# Minibinder variants against the Sel1 repeat protein of Eggerthia catenaformis

Target sequence: MGKISADVKKMLKQFDHNEKEVMLTLGYAYWNGEGINKSKTKAIEVWTKGSELGDGECSYHLGELYEKGLIVDMSANKARTFYQASASQGYLEGIYKTGYCFEYGFGVYKDLEKAADYYKKAARMGSQKAKDALLRLDISIS

Starting binder sequence: VTDEELRASESVVEWYAPRLTPGAQRFLLDAAARAKEAGELSPEVRDRLVNEALRLNREEEAQ

Predicted starting complex, target first:
Amino acid sequence: MGKISADVKKMLKQFDHNEKEVMLTLGYAYWNGEGINKSKTKAIEVWTKGSELGDGECSYHLGELYEKGLIVDMSANKARTFYQASASQGYLEGIYKTGYCFEYGFGVYKDLEKAADYYKKAARMGSQKAKDALLRLDISIS
Amino acid sequence: VTDEELRASESVVEWYAPRLTPGAQRFLLDAAARAKEAGELSPEVRDRLVNEALRLNREEEAQ
Repeated sequence: MGKISADVKKMLKQFDHNEKEVMLTLGYAYWNGEGINKSKTKAIEVWTKGSELGDGECSYHLGELYEKGLIVDMSANKARTFYQASASQGYLEGIYKTGYCFEYGFGVYKDLEKAADYYKKAARMGSQKAKDALLRLDISIS
Repeated sequence: VTDEELRASESVVEWYAPRLTPGAQRFLLDAAARAKEAGELSPEVRDRLVNEALRLNREEEAQ
């Protein structure tokens, strides 16, 4: 194990300067207790800043937390909002999950046309889950 | 509670219910039905009920 405090100290300085590139990794460090005391609350704080700065994977994780009600109370609207932010930020799983929200009416009205649009985009980017969803819905990818 | 709010609330209840343990599912469906009859199944009340159902679900899974 390398010097625990040195790597994390550098990331904490980058966090203080709003460097988007560190937010995902620092959040994982807090979430898993890697090189710093484990803190899921601080992981959420870091990923929230990452989401605000445009990191689609940070936004995706926040969406999952609000969908499952982990550490935070469940909120269908917040989960859907973060998944849509993730999608707009180009994160593949966020695009898939936004389609999922429209397919099932999770935090939005059910809208199969919008679900298909998101699933087609995710499928073209290589998402097998999106391809499977389109087959289940009997919808052509092209 | 408007008709639109009610439909949005019911959509989320329908999403969670089949994913819950039997006891948590029964709680959610019964509580949502009672709130609907009272005209109180807003999205805010719906989320509170789902959060309670999720707590019950986790407790039942821990058994």

All structures and binding effects described here are computed predictions, not measurements.

## 1. Y16W/D47N

In the starting binder, Tyr16 hydrogen bonds to the backbone of target Glu67 and rests against target Met74 and Phe106, while Asp47 also touches that methionine. Predicted affinity is lower with the two swaps, so the starting design remains the current lead. The variant cannot be placed reliably on the target. Losing the tyrosine hydroxyl may matter, but neither swap is tested alone.

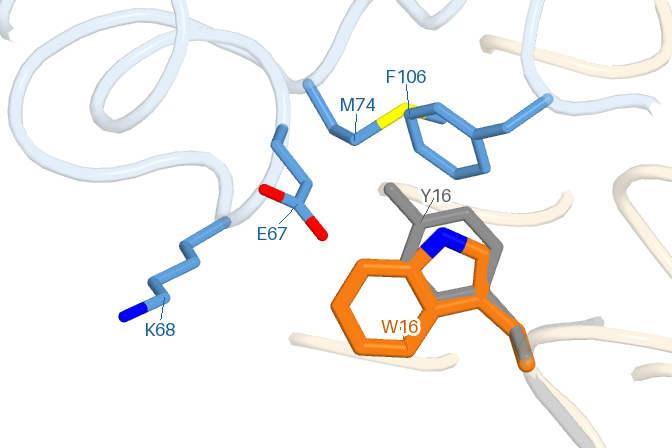
Y16W, with the old side chain in gray, the new one in orange, and target Glu67, Lys68, Met74 and Phe106 in blue. Dashes in these pictures mark polar contacts in a single prediction; some don't hold up in repeat predictions, and the text doesn't count them.

## 2. D47M/R58H

Both swaps lie in binder helix 3, where Asp47 contacts target Met74 and Arg58 grazes target Lys68 and Gly69. The calculation disfavors the pair, and it is dropped. No dependable binding geometry emerges, so contacts cannot show which swap is responsible.

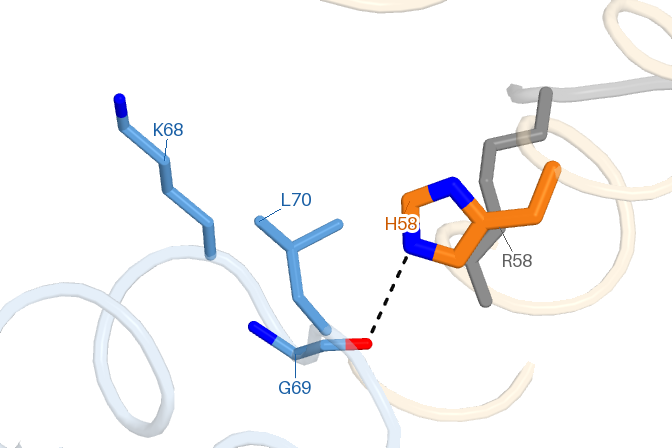
R58H beside target Lys68, Gly69 and Leu70.

## 3. A8Q/E52R

Ala8 in binder helix 1 only brushes target Tyr109, and Glu52 in helix 3 has no lasting contact. Predicted affinity is essentially unchanged, and the current lead stays. Gln8 reaches target Val108 and Tyr109, while Arg52 remains off the interface. A polar amide may gain little from lying against these largely nonpolar side chains.

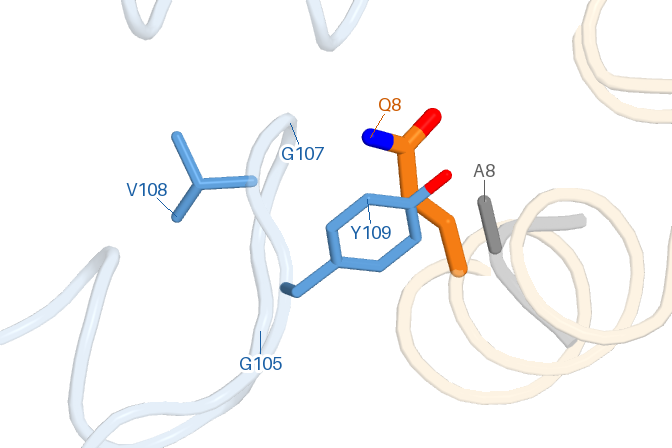
A8Q with target Gly105, Gly107, Val108 and Tyr109.

## 4. D47L/L54Q

Binder Asp47 and Leu54 both lean on target Met74 from helix 3. Replacing them is expected to reduce affinity, and neither swap is kept. The model gives no trustworthy placement, although a polar glutamine is plausibly a poorer neighbor for methionine than leucine is.

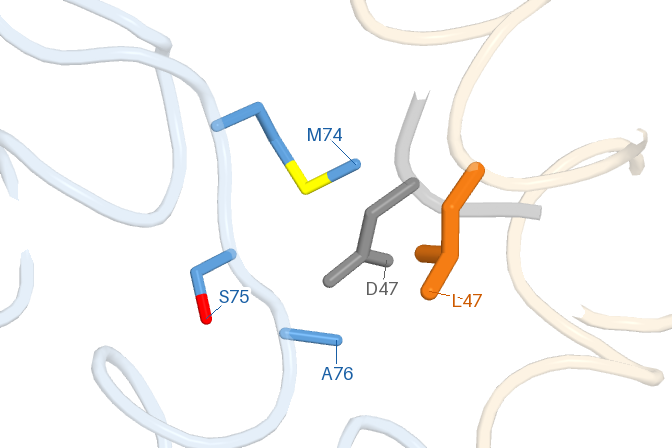
D47L near target Met74, Ser75 and Ala76.

## 5. E4S/R58H

Glu4 in binder helix 1 lies against target Tyr109, and Arg58 lightly touches target Lys68 and Gly69. Predicted affinity decreases, leaving the current lead in place. The bound arrangement is again uncertain. R58H is shared with variant 2, which casts suspicion on it, but it has a companion swap both times.

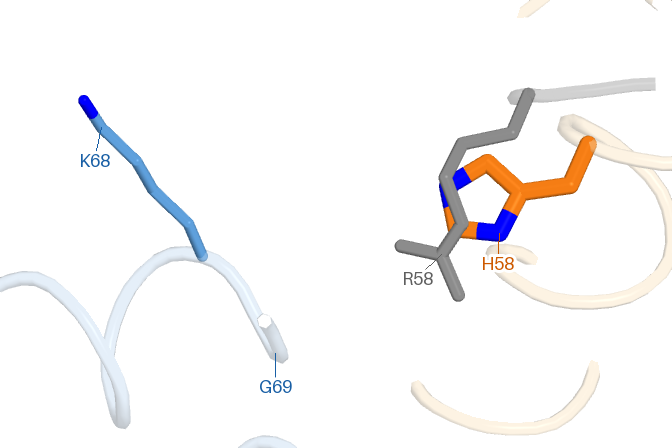
R58H next to target Lys68 and Gly69.

## 6. S11N/W15H/N57Q

In binder helix 1, Ser11 skims target Tyr104 and Gly105, and Trp15 lies against target Glu67, Tyr100, Tyr104 and Phe106. Binder Asn57 in helix 3 has no steady partner. The modelled interface improves, and this variant becomes the current lead.

His15 hydrogen bonds to target Glu67 and Tyr100 while retaining contact with target Tyr100 and Phe106. Asn11 settles against target Gly105, and Gln57 stays unengaged. The smaller ring probably suits this partly polar site because it offers hydrogen bonds as well as an aromatic surface, though the gain belongs to the three swaps together.

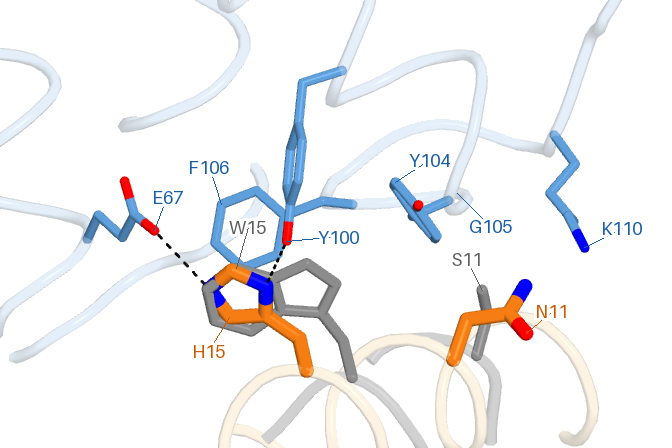
W15H and S11N among target Glu67, Tyr100, Tyr104, Gly105 and Phe106.

## 7. A8L/A17I

Binder Ala8 now rests on target Tyr109, whereas Ala17, also in helix 1, makes no consistent contact. Predicted affinity increases, and both swaps are carried forward. Leu8 covers target Val108 and Tyr109, and Ile17 stays off the target. Glutamine reaches the same pair in variant 3 without benefit, which suggests that nonpolar character matters beyond reach. An indirect contribution from Ile17 remains possible.

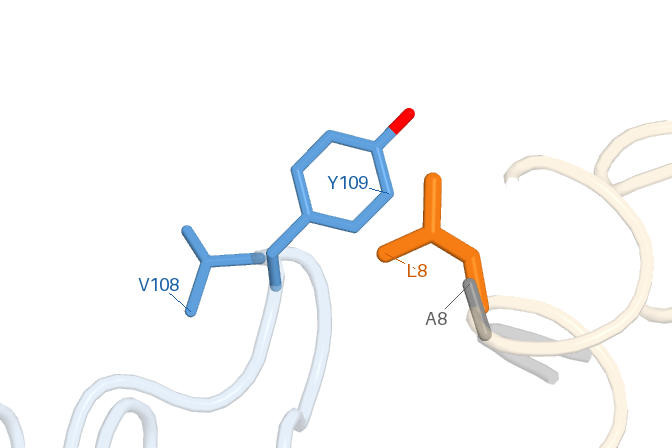
A8L against target Val108 and Tyr109.

## 8. T21S/S42T

Thr21 and Ser42 sit in binder loops, and neither holds a contact with the target. The calculation rates the variant about level with the current lead, which is retained. The new residues are also unengaged, consistent with a conservative exchange of small hydroxyl side chains outside the interface.

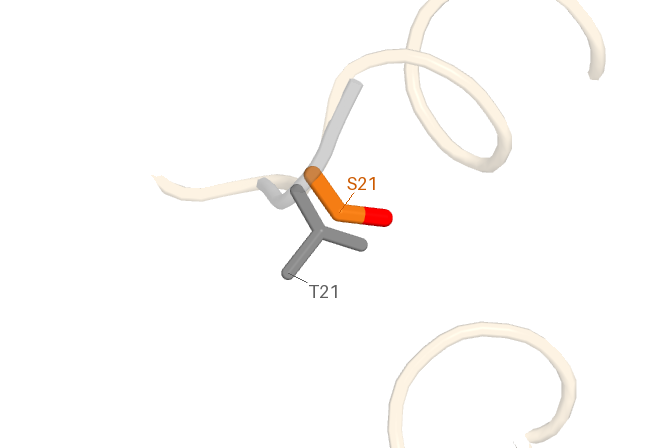
T21S, with no target residue near enough to draw.

## 9. A33E/R58Y

Ala33 in binder helix 2 has no stable target contact, while Arg58 in the current lead hydrogen bonds to the backbone of target Gly69. The modelled interface deteriorates, and the pair is set aside. Neither Glu33 nor Tyr58 engages the target steadily. An unreplaced hydrogen bond may account for the loss, although Glu33 could also affect the binder itself.

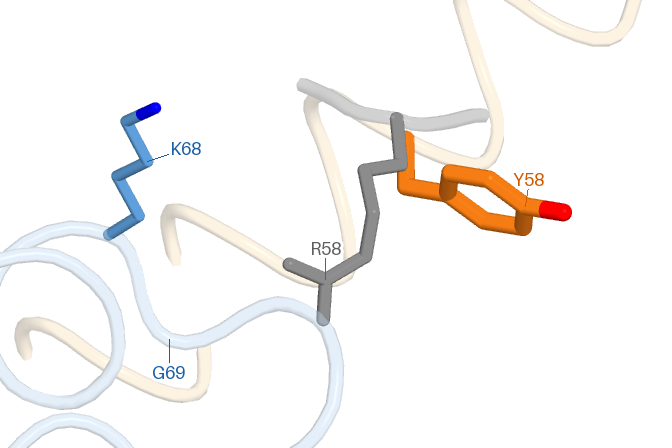
R58Y beside target Lys68 and Gly69.

## 10. A35V/S42T/R58Y

Binder Ala35 in helix 2 and Ser42 in a loop are off the interface, and Arg58 bonds to the backbone of target Gly69. Predicted affinity is far lower, so nothing is carried forward. There is no reliable complex to inspect. The branched valine might disturb helix 2, but that is conjecture.

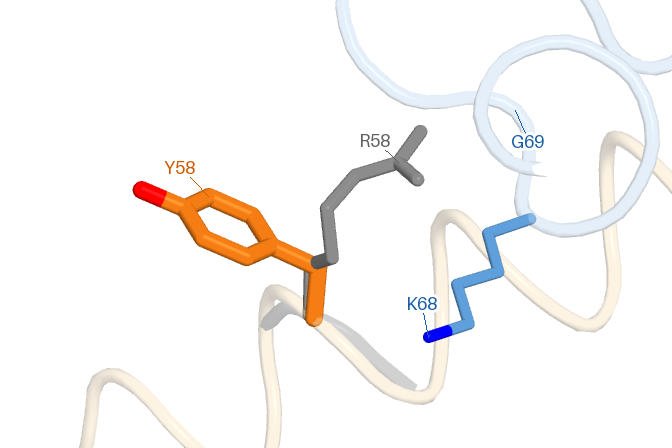
R58Y, overlaid on the earlier design's pose, with target Lys68 and Gly69.

## 11. F27L/R58Y

Phe27 in binder helix 2 has no regular target partner, and Arg58 again starts out bonded to the backbone of target Gly69. This combination is favored by the calculation and becomes the current lead.

Tyr58 hydrogen bonds to the backbone of target Lys68 and lies against target Leu70, while Leu27 stays off the interface. Tyrosine can supply both a polar tip and a nonpolar face to this stretch of the target. Given variants 9 and 10, its value seems to depend on context, and Leu27 may adjust the binder's packing so that the ring can reach.

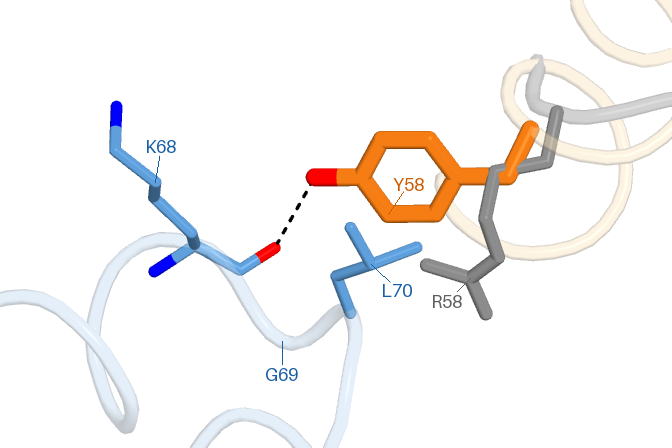
R58Y with target Lys68, Gly69 and Leu70.

## 12. S42T/R46A

Binder Ser42 has no steady contact, and Arg46 in helix 3 just grazes target Ala76. The swaps are expected to enhance affinity, and both join the current lead.

Neither new residue engages the target. Elsewhere, binder Asn11 and Asp47 gain hydrogen bonds to the backbones of target Gly105 and Ala76, respectively, while binder Val12 loses contact with target Phe106. Removing the long arginine may let the helices seat differently. S42T brings no evident gain in variant 8, but a role here is not excluded.

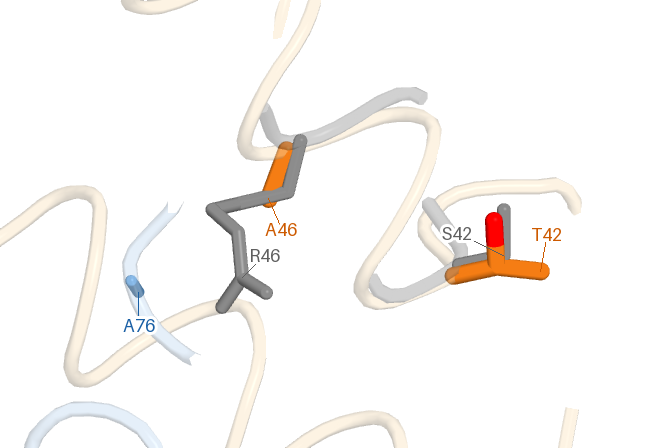
R46A and S42T, shown with target Ala76.

## 13. N51E/R55H

In binder helix 3, Asn51 touches target Asp73 and Met74 and hydrogen bonds to the latter's backbone, while Arg55 brushes target Asp73. Predicted affinity decreases, and the current lead stands.

Glu51 still touches target Met74 but loses the bond and puts a negative charge near target Asp73, making repulsion a likely cost. Binder Asn11 also loses its hydrogen bond, and Leu54 leaves target Met74. New contacts from binder Arg48 to that methionine's backbone and from Asp47 to target Ser75 apparently do not compensate.

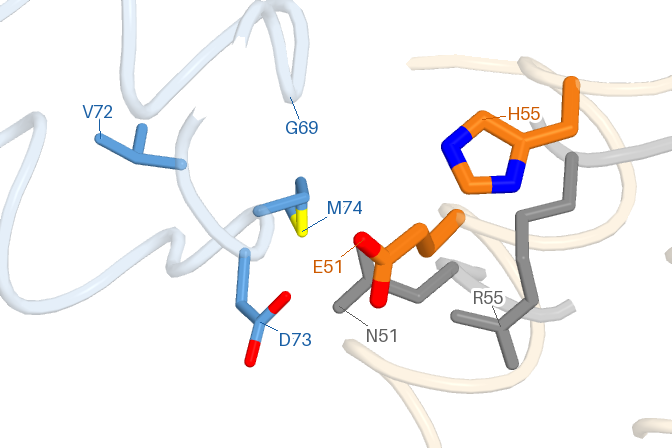
N51E and R55H near target Gly69, Val72, Asp73 and Met74.

## 14. R19N/N51Q

Arg19 in binder helix 1 hydrogen bonds to target Tyr100, and Asn51 spans target Asp73 and Met74. The variant is disfavored by the calculation and is not adopted.

Asn19 has no steady contact, presumably because it is too short. Gln51 preserves the backbone bond to target Met74 but no longer lies against target Asp73. Binder Val12, Tyr16 and Asp47 gain some packing, while Asn11 loses its bond to target Gly105. Side-chain length may matter at both swapped positions.

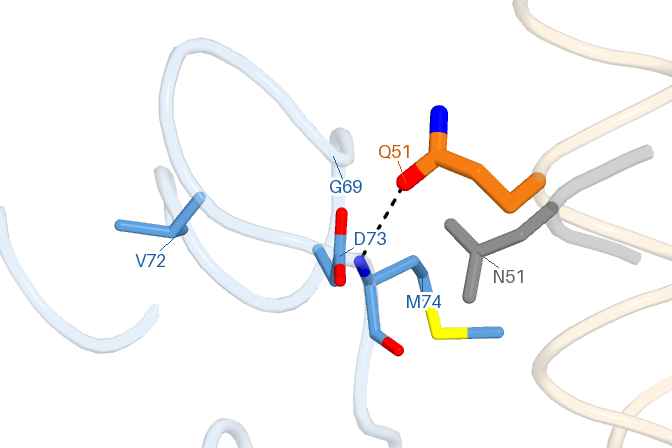
N51Q beside target Gly69, Val72, Asp73 and Met74.

## 15. N51L/Y58E

Binder Asn51 bonds to the backbone of target Met74, and Tyr58 bonds to that of target Lys68 while touching target Leu70. The modelled interface deteriorates sharply, and both swaps are discarded.

Leu51 fits against target Asp73 and Met74, but its side chain cannot hydrogen bond. Glu58 disengages, and binder Leu54 slips off target Met74. Losing backbone anchors along helix 3 probably outweighs a new salt bridge between binder Arg55 and target Asp73.

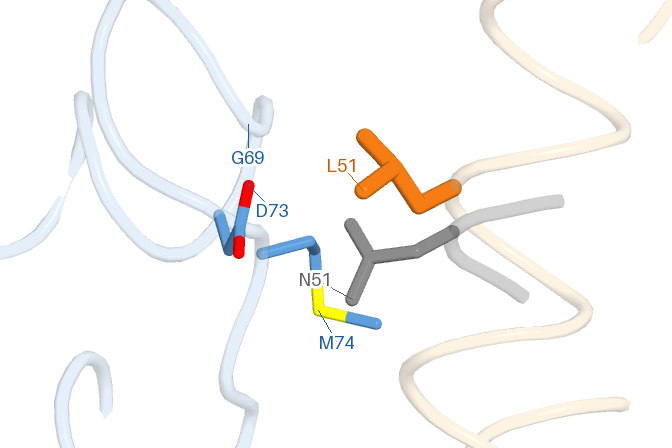
N51L with target Gly69, Asp73 and Met74.

## 16. E4D/Y16W

Binder Glu4 rests on target Tyr109, and Tyr16 combines a bond to the backbone of target Glu67 with packing against target Met74 and Phe106. Predicted affinity is much lower, so the current lead is kept.

Asp4 maintains its predecessor's contact. Trp16 touches target Lys68 and Met74, giving up both the hydrogen bond and target Phe106, which binder Val12 now meets. Binder Leu54 also loses target Met74. The bulkier indole is the likelier culprit, in line with variant 1, although it is never tested alone.

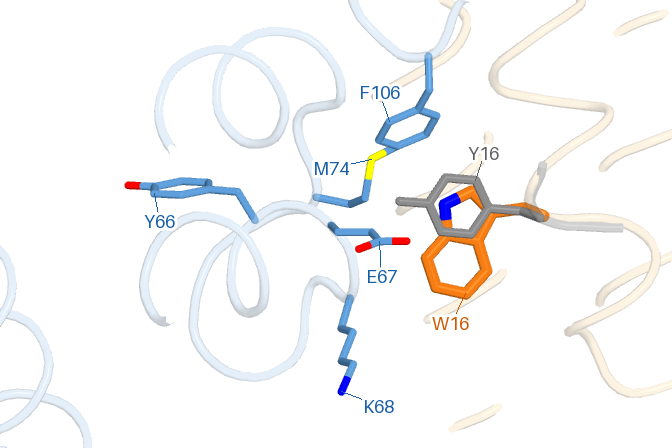
Y16W among target Tyr66, Glu67, Lys68, Met74 and Phe106.

## 17. V50E/N51S/Y58F

Along binder helix 3, Val50 touches target Met74, Asn51 engages target Asp73 and Met74, and Tyr58 reaches target Lys68 and Leu70. The calculation strongly disfavors this set, and it is dropped. With no credible bound structure, any explanation is tentative: the swaps put a charge beside the methionine, shorten a hydrogen-bonding side chain and remove the tyrosine hydroxyl all at once.

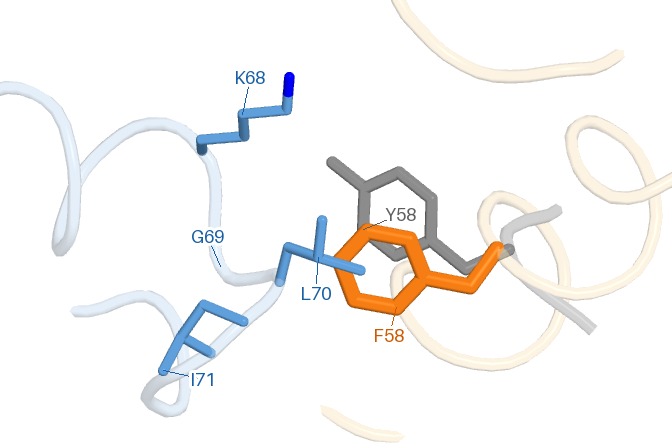
Y58F, overlaid on the earlier design's pose, with target Lys68, Gly69, Leu70 and Ile71.

## 18. V50A/L54Y/Y58F

Binder Val50 and Leu54 both press against target Met74, and Tyr58 contacts target Lys68 and Leu70. These swaps are expected to reduce affinity greatly, and none is retained.

Ala50 hardly reaches target Met74, Tyr54 still touches it, and Phe58 has no steady partner. Binder Arg19 also loses its bond to target Tyr100, while Val12 and Asn51 part from target Ala76 and Asp73, respectively. Altered bulk around the methionine may shift the whole binder, and the missing hydroxyl may leave the ring at position 58 untethered.

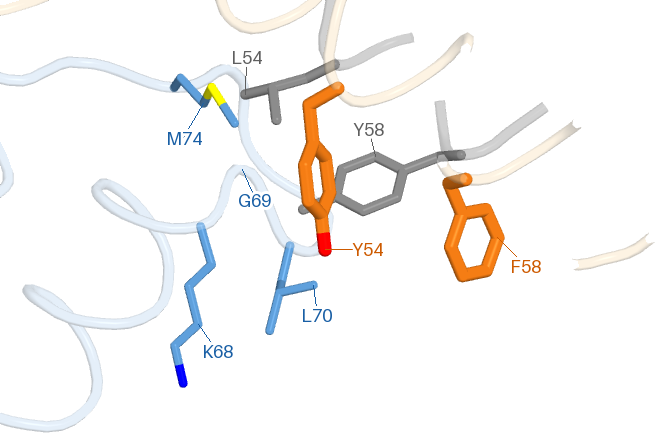
L54Y and Y58F near target Lys68, Gly69, Leu70 and Met74.

## 19. R19K/L54M

Binder Arg19 hydrogen bonds to target Tyr100, and Leu54 sits against target Met74. Predicted affinity decreases, and the current lead is unchanged. Met54 keeps the methionine contact, but Lys19 finds no lasting partner, and binder Tyr58 lets go of target Lys68 and Leu70. Positive charge alone seems insufficient at position 19, though Met54 might also unsettle the tyrosine one turn away.

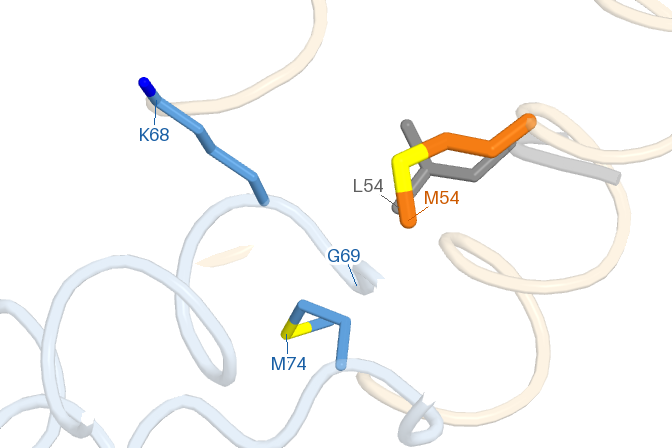
L54M with target Lys68, Gly69 and Met74.

## The resulting design

The best design overall is variant 12, whose predicted affinity is far higher than that of the starting binder and whose interface is modelled with confidence. It accumulates S11N/W15H/N57Q, A8L/A17I, F27L/R58Y and S42T/R46A.

Final binder sequence: VTDEELRLSENVVEHYIPRLTPGAQRLLLDAAARAKEAGELTPEVADRLVNEALRLQYEEEAQ

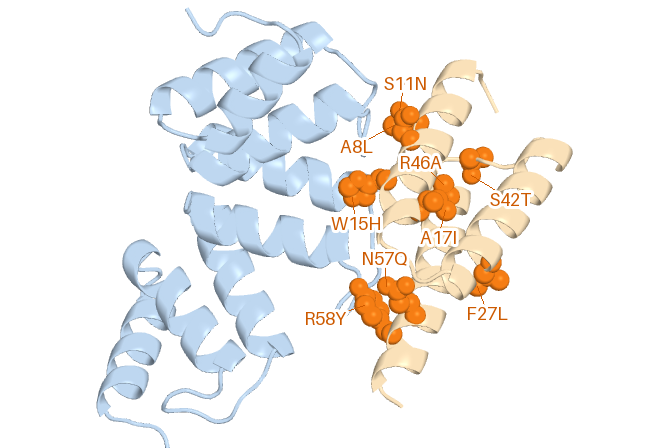
The whole final complex, with the target in pale blue, the binder in pale orange and the side chains that differ from the start as orange spheres.

## What this target wants from a binder

The predictions favor a binder that surrounds target Met74 and hydrogen bonds to the nearby backbone. On binder helix 3, that means medium-sized nonpolar side chains at Val50 and Leu54, with Asp47, Asn51 and Tyr58 bonding to the backbones of target Ala76, Met74 and Lys68, respectively. Tyr58 is favored only in the company of binder Leu27.

On helix 1, the favored pattern is nonpolar Leu8 against target Val108 and Tyr109, a small amide at Asn11 for target Gly105, and a compact polar ring at His15 for target Glu67 and Tyr100. Binder Tyr16 bonds to the backbone of target Glu67, and the long Arg19 reaches target Tyr100. Binder Glu4 and Val12 add packing on target Tyr109 and Ala76, respectively.

Because swaps come in groups, individual preferences are inferences. The predictions argue against tryptophan at binder position 16, shorter side chains at 19, a negative charge near target Asp73, changes of size or polarity around target Met74, and removal of the hydroxyl from binder Tyr58.